# Shaping a nanobody against an ABM domain-containing protein

The starting design was a nanobody (VHH) of 112 residues, modelled against an ABM domain-containing protein from Hymenochaetales.

Target sequence: MASTPDAFSNKVILVAQVSAKPGKGDDLQRYLTAIHKFSNSDGEPGCLTFRTSRSGDKFVVFEEYADKAAVAKHFEGEQFKAFVAAAPEIAEGGPTLAYYEEFTSA

Starting nanobody: EVQLVESGGGLVQAGGSLRLSCVASGITIAGNIMAWYRQPPGNERDWVATILDSITLYADSVKGRFTVSRDNAKNTLYLQMNSLEPEDTATYYCWDMRHNIWGQGTLVTVSS

Predicted starting complex, target first:
């Protein structure tokens, strides 16, 4: 996996993983839900996919962006900044961010 | 052992500048998500700035005045604070998001 998308010339796939602190799973889910709502809206046209998932206190977000500039714009969003501000109280470390280029069966 | 040590705090006049450092040991900070937080006297800890990859994020109260950066060769995170105001008085902490590890803090006092 790549730690940044700097070398990518096309769409960027991002897999984010984060765990909630004990008792904070629902709080973490609320923050991720706010990001999900915005990123799937017309307010973030460069976000092509934003899929959130949860297993217990563990969360995985599968994301797709038009290019590396769209990734940067996503991280500047107010909903993401709100998560960042809250993270020490609700997240058990992380998130980890892993970047991929899409391949197809064609 | 993973450790974060902040330094560079002190007393400064309003309008002045300070540069805080956070030296990491036991981990390599390159590629980590790192942040600065501050705790004003008698108040909760507030987010200040985050660096992830080449992207920097700032709380509205400090945007345009503070700059977060890192020097991977020195394994050090920085916070450049310009145009300081008395409201910036706080103990400043660096935080490694991946390992959920805090430094012990460095006190910044801004006099009017």
């Amino acid at each position: 996996m790549a730690s940044t998308p700097d070398a990518f010339s096309n769409k960027v796939i991002l897999v984010a993983q984060v765990s909630a602190k004990p008792g904070k799973g629902d709080d973490l889910q609320r923050y991720l839900t706010a990001i999900h709502k915005f990123s799937n809206s017309d307010g973030e046209p460069g976000c092509l996919t934003f899929r959130t998932s949860r297993s217990g206190d563990k969360f995985v977000v599968f994301e797709e962006y038009a290019d590396k500039a769209a990734v940067a714009k996503h991280f500047e969003g107010e909903q993401f900044k709100a998560f960042v501000a809250a993270a020490p109280e609700i997240a058990e470390g992380g998130p980890t961010l892993a970047y991929y280029e899409e391949f197809t069966s064609a | 052992e993973v450790q974060l040590v902040e330094s560079g705090g002190g007393l400064v006049q309003a309008g002045g500048s300070l540069r805080l450092s956070c030296v990491a040991s036991g981990i390599t900070i390159a590629g980590n998500i790192m942040a600065w937080y501050r705790q004003p006297p008698g108040n909760e800890r507030d987010w200040v700035a985050t660096i992830l990859d080449s992207i920097t994020l700032y709380a509205d109260s400090v945007k345009g005045r503070f700059t977060v950066s890192r020097d991977n060769a020195k394994n050090t995170l920085y916070l450049q604070m310009n145009s300081l105001e008395p409201e910036d008085t706080a103990t400043y902490y660096c935080w490694d998001m991946r390992h959920n590890i805090w430094g012990q803090g460095t006190l910044v006092t801004v006099s009017s």

Numbering is sequential along each chain, not an antibody scheme. All structures and binding outcomes here were computed, and none was measured.

The nanobody lay along a helical stretch of the target. Its CDR2 residues Leu52, Ile55 and Leu57 gathered around the target's Phe75 and Phe80, while framework residues Tyr37 and Trp47 covered the target's Val84, Ala85 and Pro88. CDR3 met the target's loop at Gly94 and Pro95, and CDR1 reached the strand at Leu97. Each design below edited the nanobody's current lead, the best version up to that point.

## 1. Leu57Ile

Leu57, in CDR2, rested against the target's Glu76 and Phe80. The binder with Leu57Ile was a stronger predicted hit than the starting design and became the current lead. Isoleucine kept those neighbours and added the target's Lys81 and Val84. Branching closer to the backbone probably fitted the same hydrophobic bulk better to the helical surface.

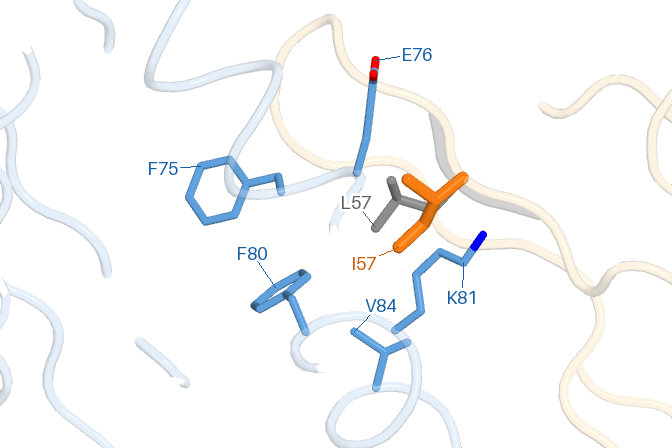
Leu57Ile, with the old side chain gray, the new one orange, and target residues Phe75, Glu76, Phe80, Lys81 and Val84 blue. The close-ups each come from a single predicted structure, whose polar contacts are dashed; the text follows the consensus of the predictions, so the two can differ.

## 2. Met97Trp

Met97, in CDR3, lay against the target's Gly94 and Pro95, with a backbone hydrogen bond to Gly94. Met97Trp likely made a better binder than the current lead and was kept. Tryptophan preserved these contacts and reached the target's Phe83, Val84 and Ala87, although the binder's Ile57 left the target's Lys81. The broad ring plausibly filled nonpolar space between helix and loop.

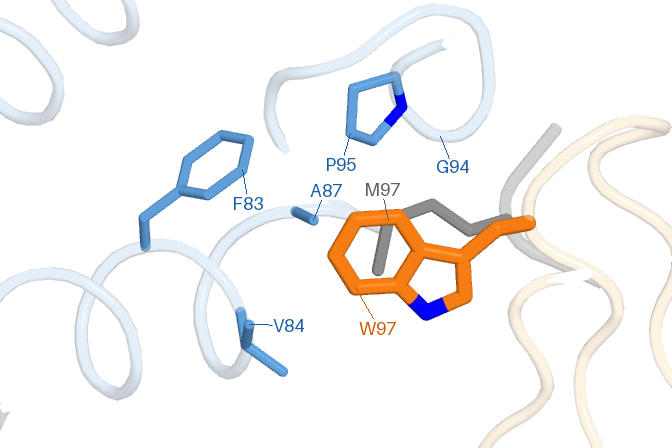
Met97Trp beside target residues Phe83, Val84, Ala87, Gly94 and Pro95.

## 3. Leu52Tyr

Leu52, in CDR2, now only grazed the target's Phe80 and Leu97. Leu52Tyr pushed predicted binding downward and was dropped. Tyrosine nevertheless contacted the target's Phe75, Leu97 and Tyr99, hydrogen bonding to the last. These contacts do not explain the loss, though a rigid ring with a polar tip may have suited the site less well than leucine.

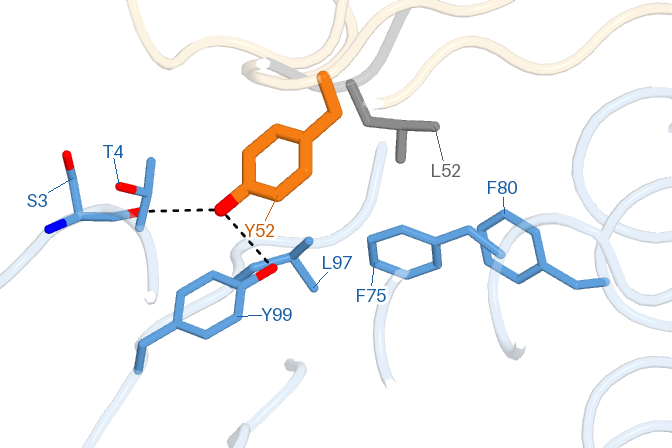
Leu52Tyr with target residues Ser3, Thr4, Phe75, Phe80, Leu97 and Tyr99.

## 4. Asn100Ile

Asn100, in CDR3, sat against the target's Gly93. The Asn100Ile variant performed far worse than the current lead in the prediction and was set aside. Isoleucine touched both Glu92 and Gly93 of the target. A hydrophobic group was probably a poor match for this loop, with its charged side chain and polar backbone.

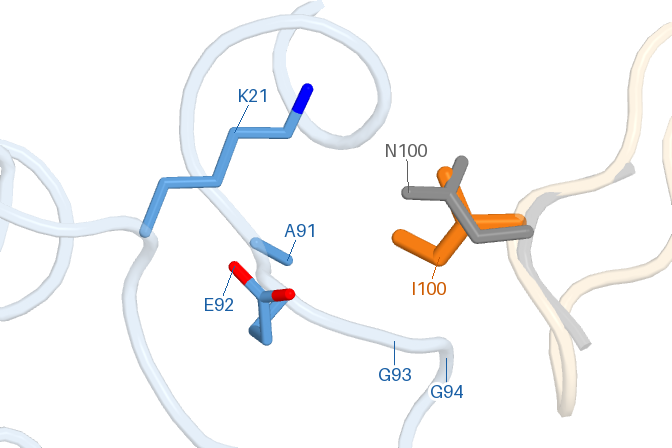
Asn100Ile near target residues Lys21, Ala91, Glu92, Gly93 and Gly94.

## 5. Ile33Arg

Ile33, in CDR1, leaned on the target's Leu97. For the Ile33Arg variant, predicted binding improved, making it the current lead. Arginine still met Leu97 and also hydrogen bonded to the backbone of the target's Ser3. Elsewhere, the binder's Trp95 gained the target's Gly93, and its Trp97 lost the target's Phe83. Arginine probably helped by combining a nonpolar stem for packing with a polar tip for exposed backbone.

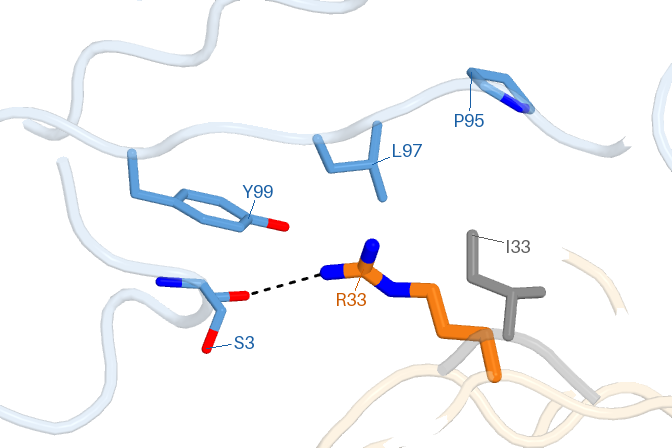
Ile33Arg with target residues Ser3, Pro95, Leu97 and Tyr99.

## 6. Leu52Tyr

With Arg33 in the binder, Leu52 nestled against the target's Phe75 and Phe80. For this binder, Leu52Tyr was predicted to hinder binding severely, and leucine stayed. No reliable bound arrangement emerged, so new contacts could not be assigned. The larger ring may have crowded a spot that leucine already filled.

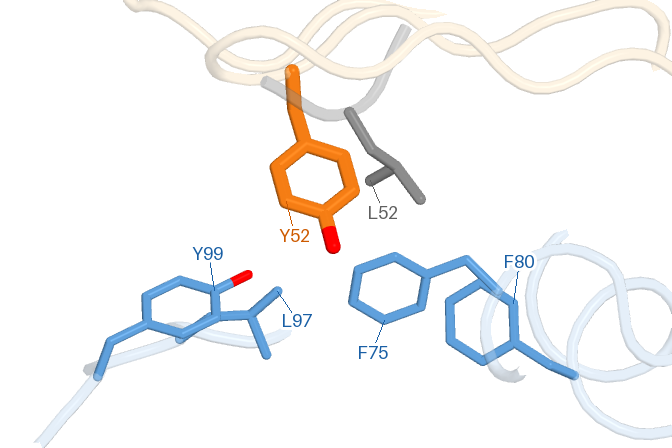
Leu52Tyr with target residues Phe75, Phe80, Leu97 and Tyr99.

## 7. Asp53Glu + Ser54Gly + Asn100Tyr

In CDR2, Asp53 touched the target's Thr4 and Ser54 brushed its Asp6, while Asn100 in CDR3 met its Gly93. The binder with all three edits was a much weaker predicted hit than the current lead and was discarded. It could not be placed on the target with confidence. A longer acid, a more flexible backbone and a bulky ring arrived together, so none could be singled out as the cause.

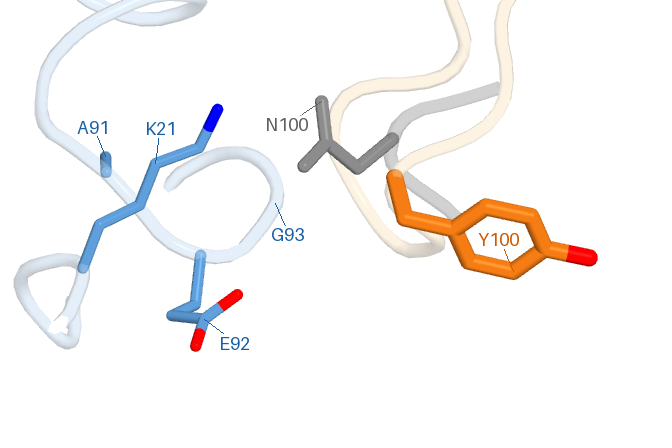
The Asn100Tyr edit with target residues Lys21, Ala91, Glu92 and Gly93.

## 8. Ile57Arg

Ile57 contacted the target's Phe75, Glu76, Phe80 and Lys81. Ile57Arg likely made a far poorer binder than the current lead and was not kept. The prediction gave no dependable binding position. Although Glu76 was nearby, a long, charged side chain probably could not replace compact hydrophobic packing against the phenylalanines.

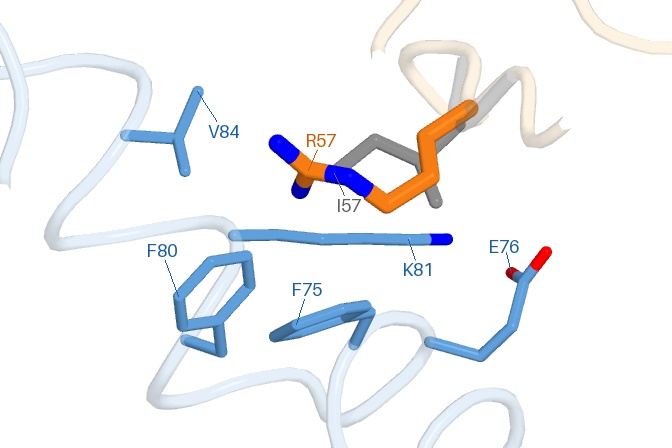
Ile57Arg laid onto the earlier design's pose, with target residues Phe75, Glu76, Phe80, Lys81 and Val84.

## 9. Arg33Trp

Arg33 lay along the target's Leu97 and hydrogen bonded to the backbone of its Ser3. Arg33Trp moved predicted binding downward, so arginine remained. Tryptophan contacted the target's Phe80, Gly94, Pro95 and Leu97, and bonded to the Pro95 backbone. However, the binder's Leu52 left the target's Phe75 and Phe80, and its Ile55 left the target's Ala72. The ring seemed to win its contacts at the expense of CDR2.

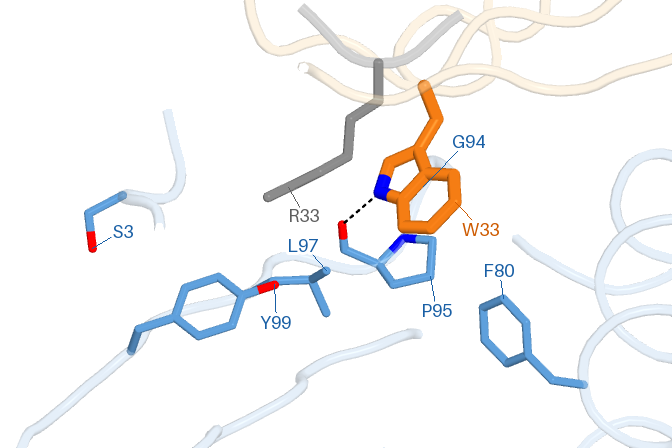
Arg33Trp with target residues Ser3, Phe80, Gly94, Pro95, Leu97 and Tyr99.

## 10. Trp95Tyr

Trp95, in CDR3, spanned the target's Pro88 and Gly93. Against the target, the Trp95Tyr variant was predicted to perform far worse than the current lead, and it was dropped. Tyrosine retained only Pro88. The binder's Arg33 shifted from the target's Ser3 and Leu97 to its Pro95, and the binder's Leu52 lost the target's Phe75. Tryptophan's larger ring probably helped seat the whole interface.

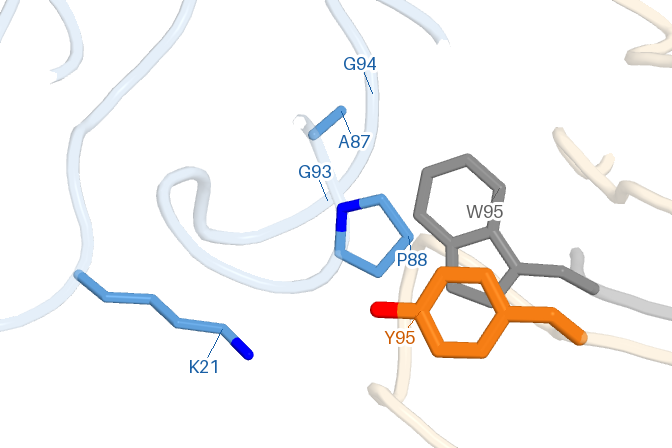
Trp95Tyr with target residues Lys21, Ala87, Pro88, Gly93 and Gly94.

## 11. Thr56Ile

Thr56, in CDR2, made only glancing contact with the target's Glu76. For the Thr56Ile variant, predicted binding stayed about the same, and the current lead stood. Isoleucine was just as marginal, so its extra hydrophobic surface apparently had little to cover.

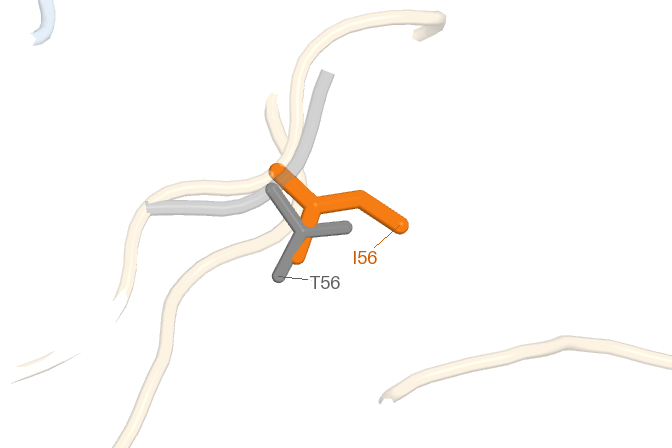
Thr56Ile, with no target residue close enough to be drawn.

## 12. Arg98Lys + His99Gly + Asn100Asp

In CDR3, Arg98 and His99 had no consistent partner, while Asn100 touched the target's Gly93. Together, these edits were predicted to help binding, and the design became the current lead. The binder's Lys98 skimmed Gly93, and its Gly99 stayed clear of the target. Asp100 kept Gly93 and formed a salt bridge with the target's Lys21, despite lying near the like charge of its Glu92. The binder's Trp97 also gained a hydrogen bond to the target's Gly94 backbone. The salt bridge was a plausible contributor, but no edit was tested alone.

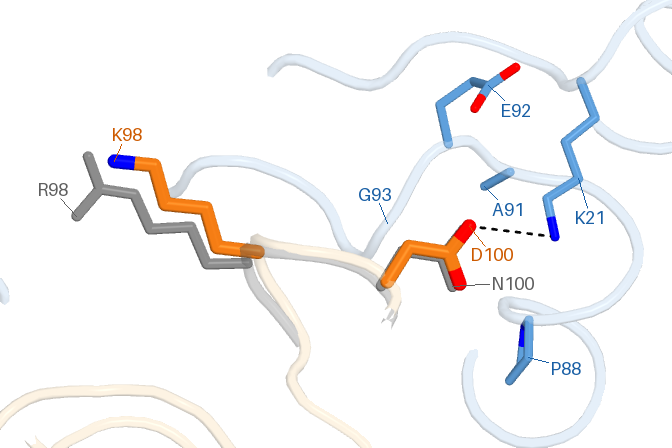
Asn100Asp and Arg98Lys with target residues Lys21, Pro88, Ala91, Glu92 and Gly93.

## 13. Leu52Tyr

After the CDR3 edits, Leu52 still sat against the target's Phe75 and Phe80. The binder with Leu52Tyr was a far weaker predicted hit than the current lead and was set aside. Tyrosine found no stable partner. The binder's Ile55 lost the target's Ala72, its Trp95 lost the target's Gly93, and its Trp97 lost a hydrogen bond to the target's Gly94. A poor fit in CDR2 appeared to unsettle CDR3 as well.

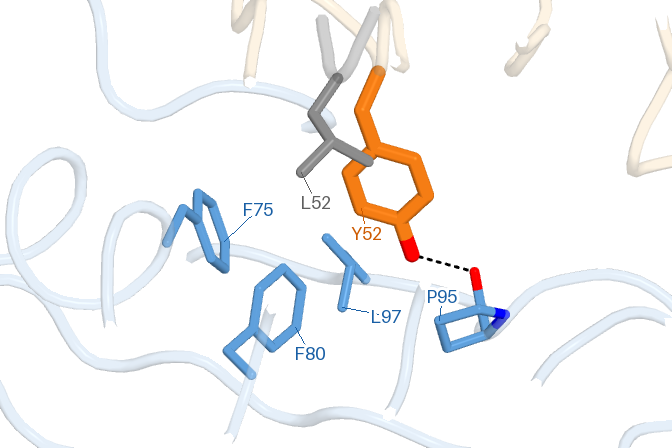
Leu52Tyr with target residues Phe75, Phe80, Pro95 and Leu97.

## 14. Ile55Val

Ile55, in CDR2, covered the target's Ala72 and Phe75. Ile55Val gave a binder likely on par with the current lead and was not adopted. The shorter valine kept only Ala72, while the binder's Asp53 gained a hydrogen bond to the target's Tyr99. These changes may have offset each other.

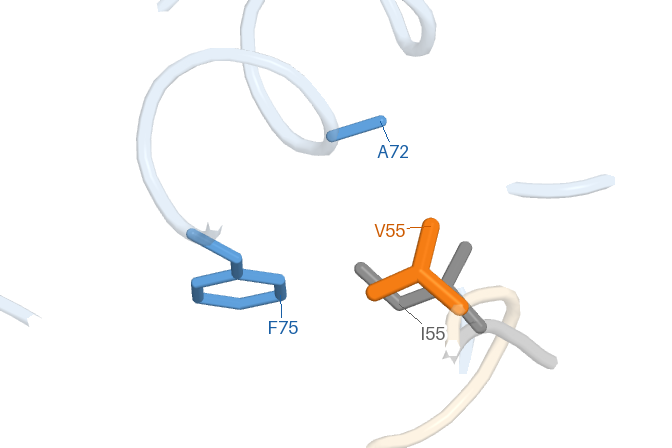
Ile55Val with target residues Ala72 and Phe75.

## 15. Tyr58Ser

Tyr58, in CDR2, hydrogen bonded through its backbone to the target's Lys81. Tyr58Ser lowered predicted binding, so tyrosine was retained. Serine kept that bond, and the binder's Thr50 gained the target's Val84. Yet the binder's Asp53 and Ser54 lost the target's Thr4 and Asp6, and its Trp97 lost a hydrogen bond to the target's Gly94. The ring may have acted indirectly, by supporting the shape of CDR2.

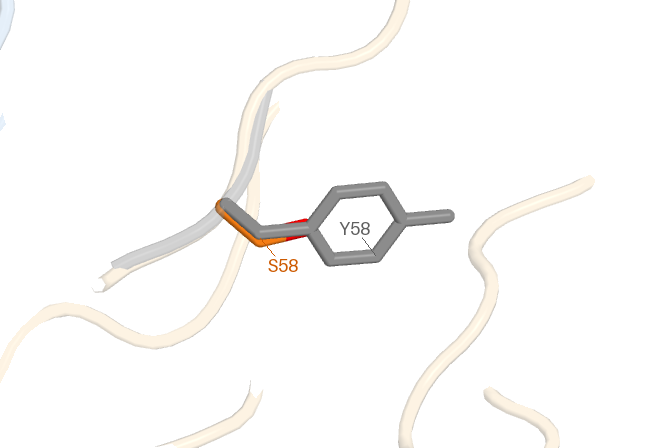
Tyr58Ser, with no target residue near enough to be shown.

## 16. Leu52Gly

The binder's Leu52 rested on the target's Phe75 and Phe80. The Leu52Gly variant performed worse than the current lead in the prediction and was dropped. Glycine made no lasting contact, and CDR2 rearranged: Ser54 traded the target's Asp6 for Thr4 and Tyr99, while Ile55 traded the target's Ala72 for Phe80. These shifts apparently could not make up for the missing leucine.

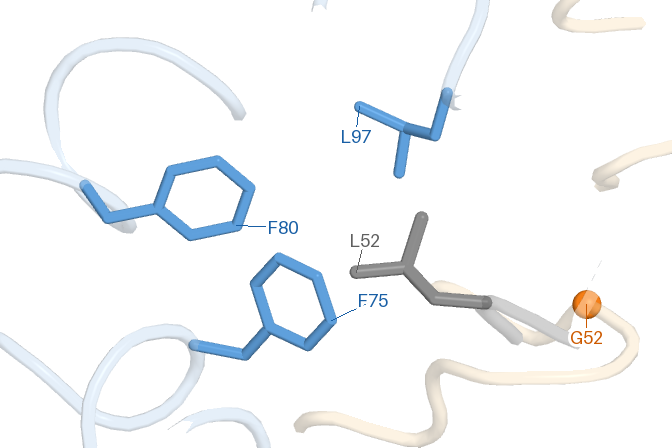
Leu52Gly with target residues Phe75, Phe80 and Leu97.

## 17. Thr28Ser

Thr28, in CDR1, had no regular contact with the target. For the Thr28Ser variant, predicted binding was essentially unchanged, and threonine stayed. Serine did not engage the target either, so removing a methyl group here probably mattered little.

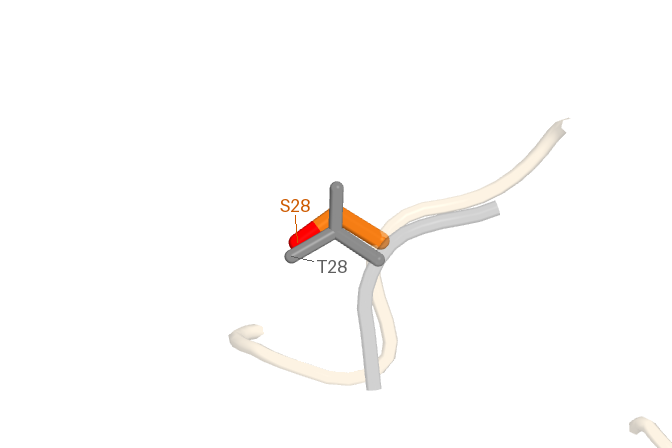
Thr28Ser, with no target residue within drawing range.

## The final design

The best design overall was design 12, carrying Ile33Arg + Leu57Ile + Met97Trp + Arg98Lys + His99Gly + Asn100Asp. It was predicted to bind far better than the start, with a confidently modelled interface.

Final nanobody: EVQLVESGGGLVQAGGSLRLSCVASGITIAGNRMAWYRQPPGNERDWVATILDSITIYADSVKGRFTVSRDNAKNTLYLQMNSLEPEDTATYYCWDWKGDIWGQGTLVTVSS

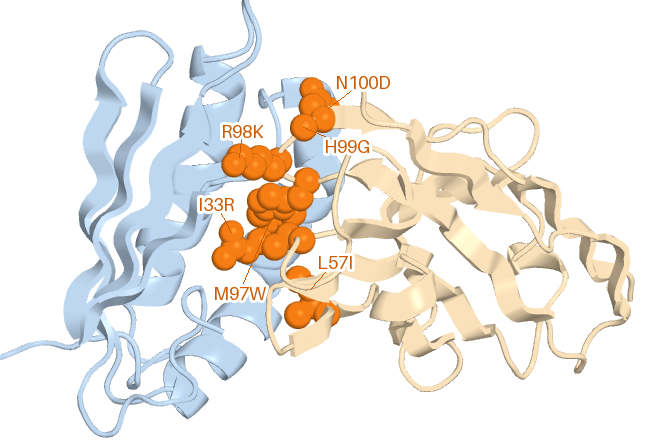
The whole final complex, with the target pale blue, the binder pale orange, and side chains that differ from the start as orange spheres.

## What this target wants from a binder

The predictions favored medium-sized aliphatic side chains against the target's Phe75 and Phe80: leucine at binder position 52, isoleucine at 57, and isoleucine or valine at 55. They also favored tryptophan at binder positions 95 and 97, covering the target's Pro88 and its loop from Gly93 to Pro95. The binder's Tyr37, Trp47 and Trp102 completed the packing along the helical stretch, though they were never varied.

Polar groups suited the margins. Arginine was preferred at binder position 33, where in the final model it packed against the target's Leu97 and bonded to that residue's backbone. Aspartate at binder position 100 paired with the target's Lys21, although its benefit was seen only alongside other edits.

In the binder, the predictions argued against tyrosine or glycine at 52, arginine at 57, tryptophan at 33, tyrosine at 95, isoleucine at 100 and serine at 58. The edits tried at 28 and 56 made little difference. Extra contacts at one position were no guarantee of better predicted binding, especially when they disturbed packing elsewhere.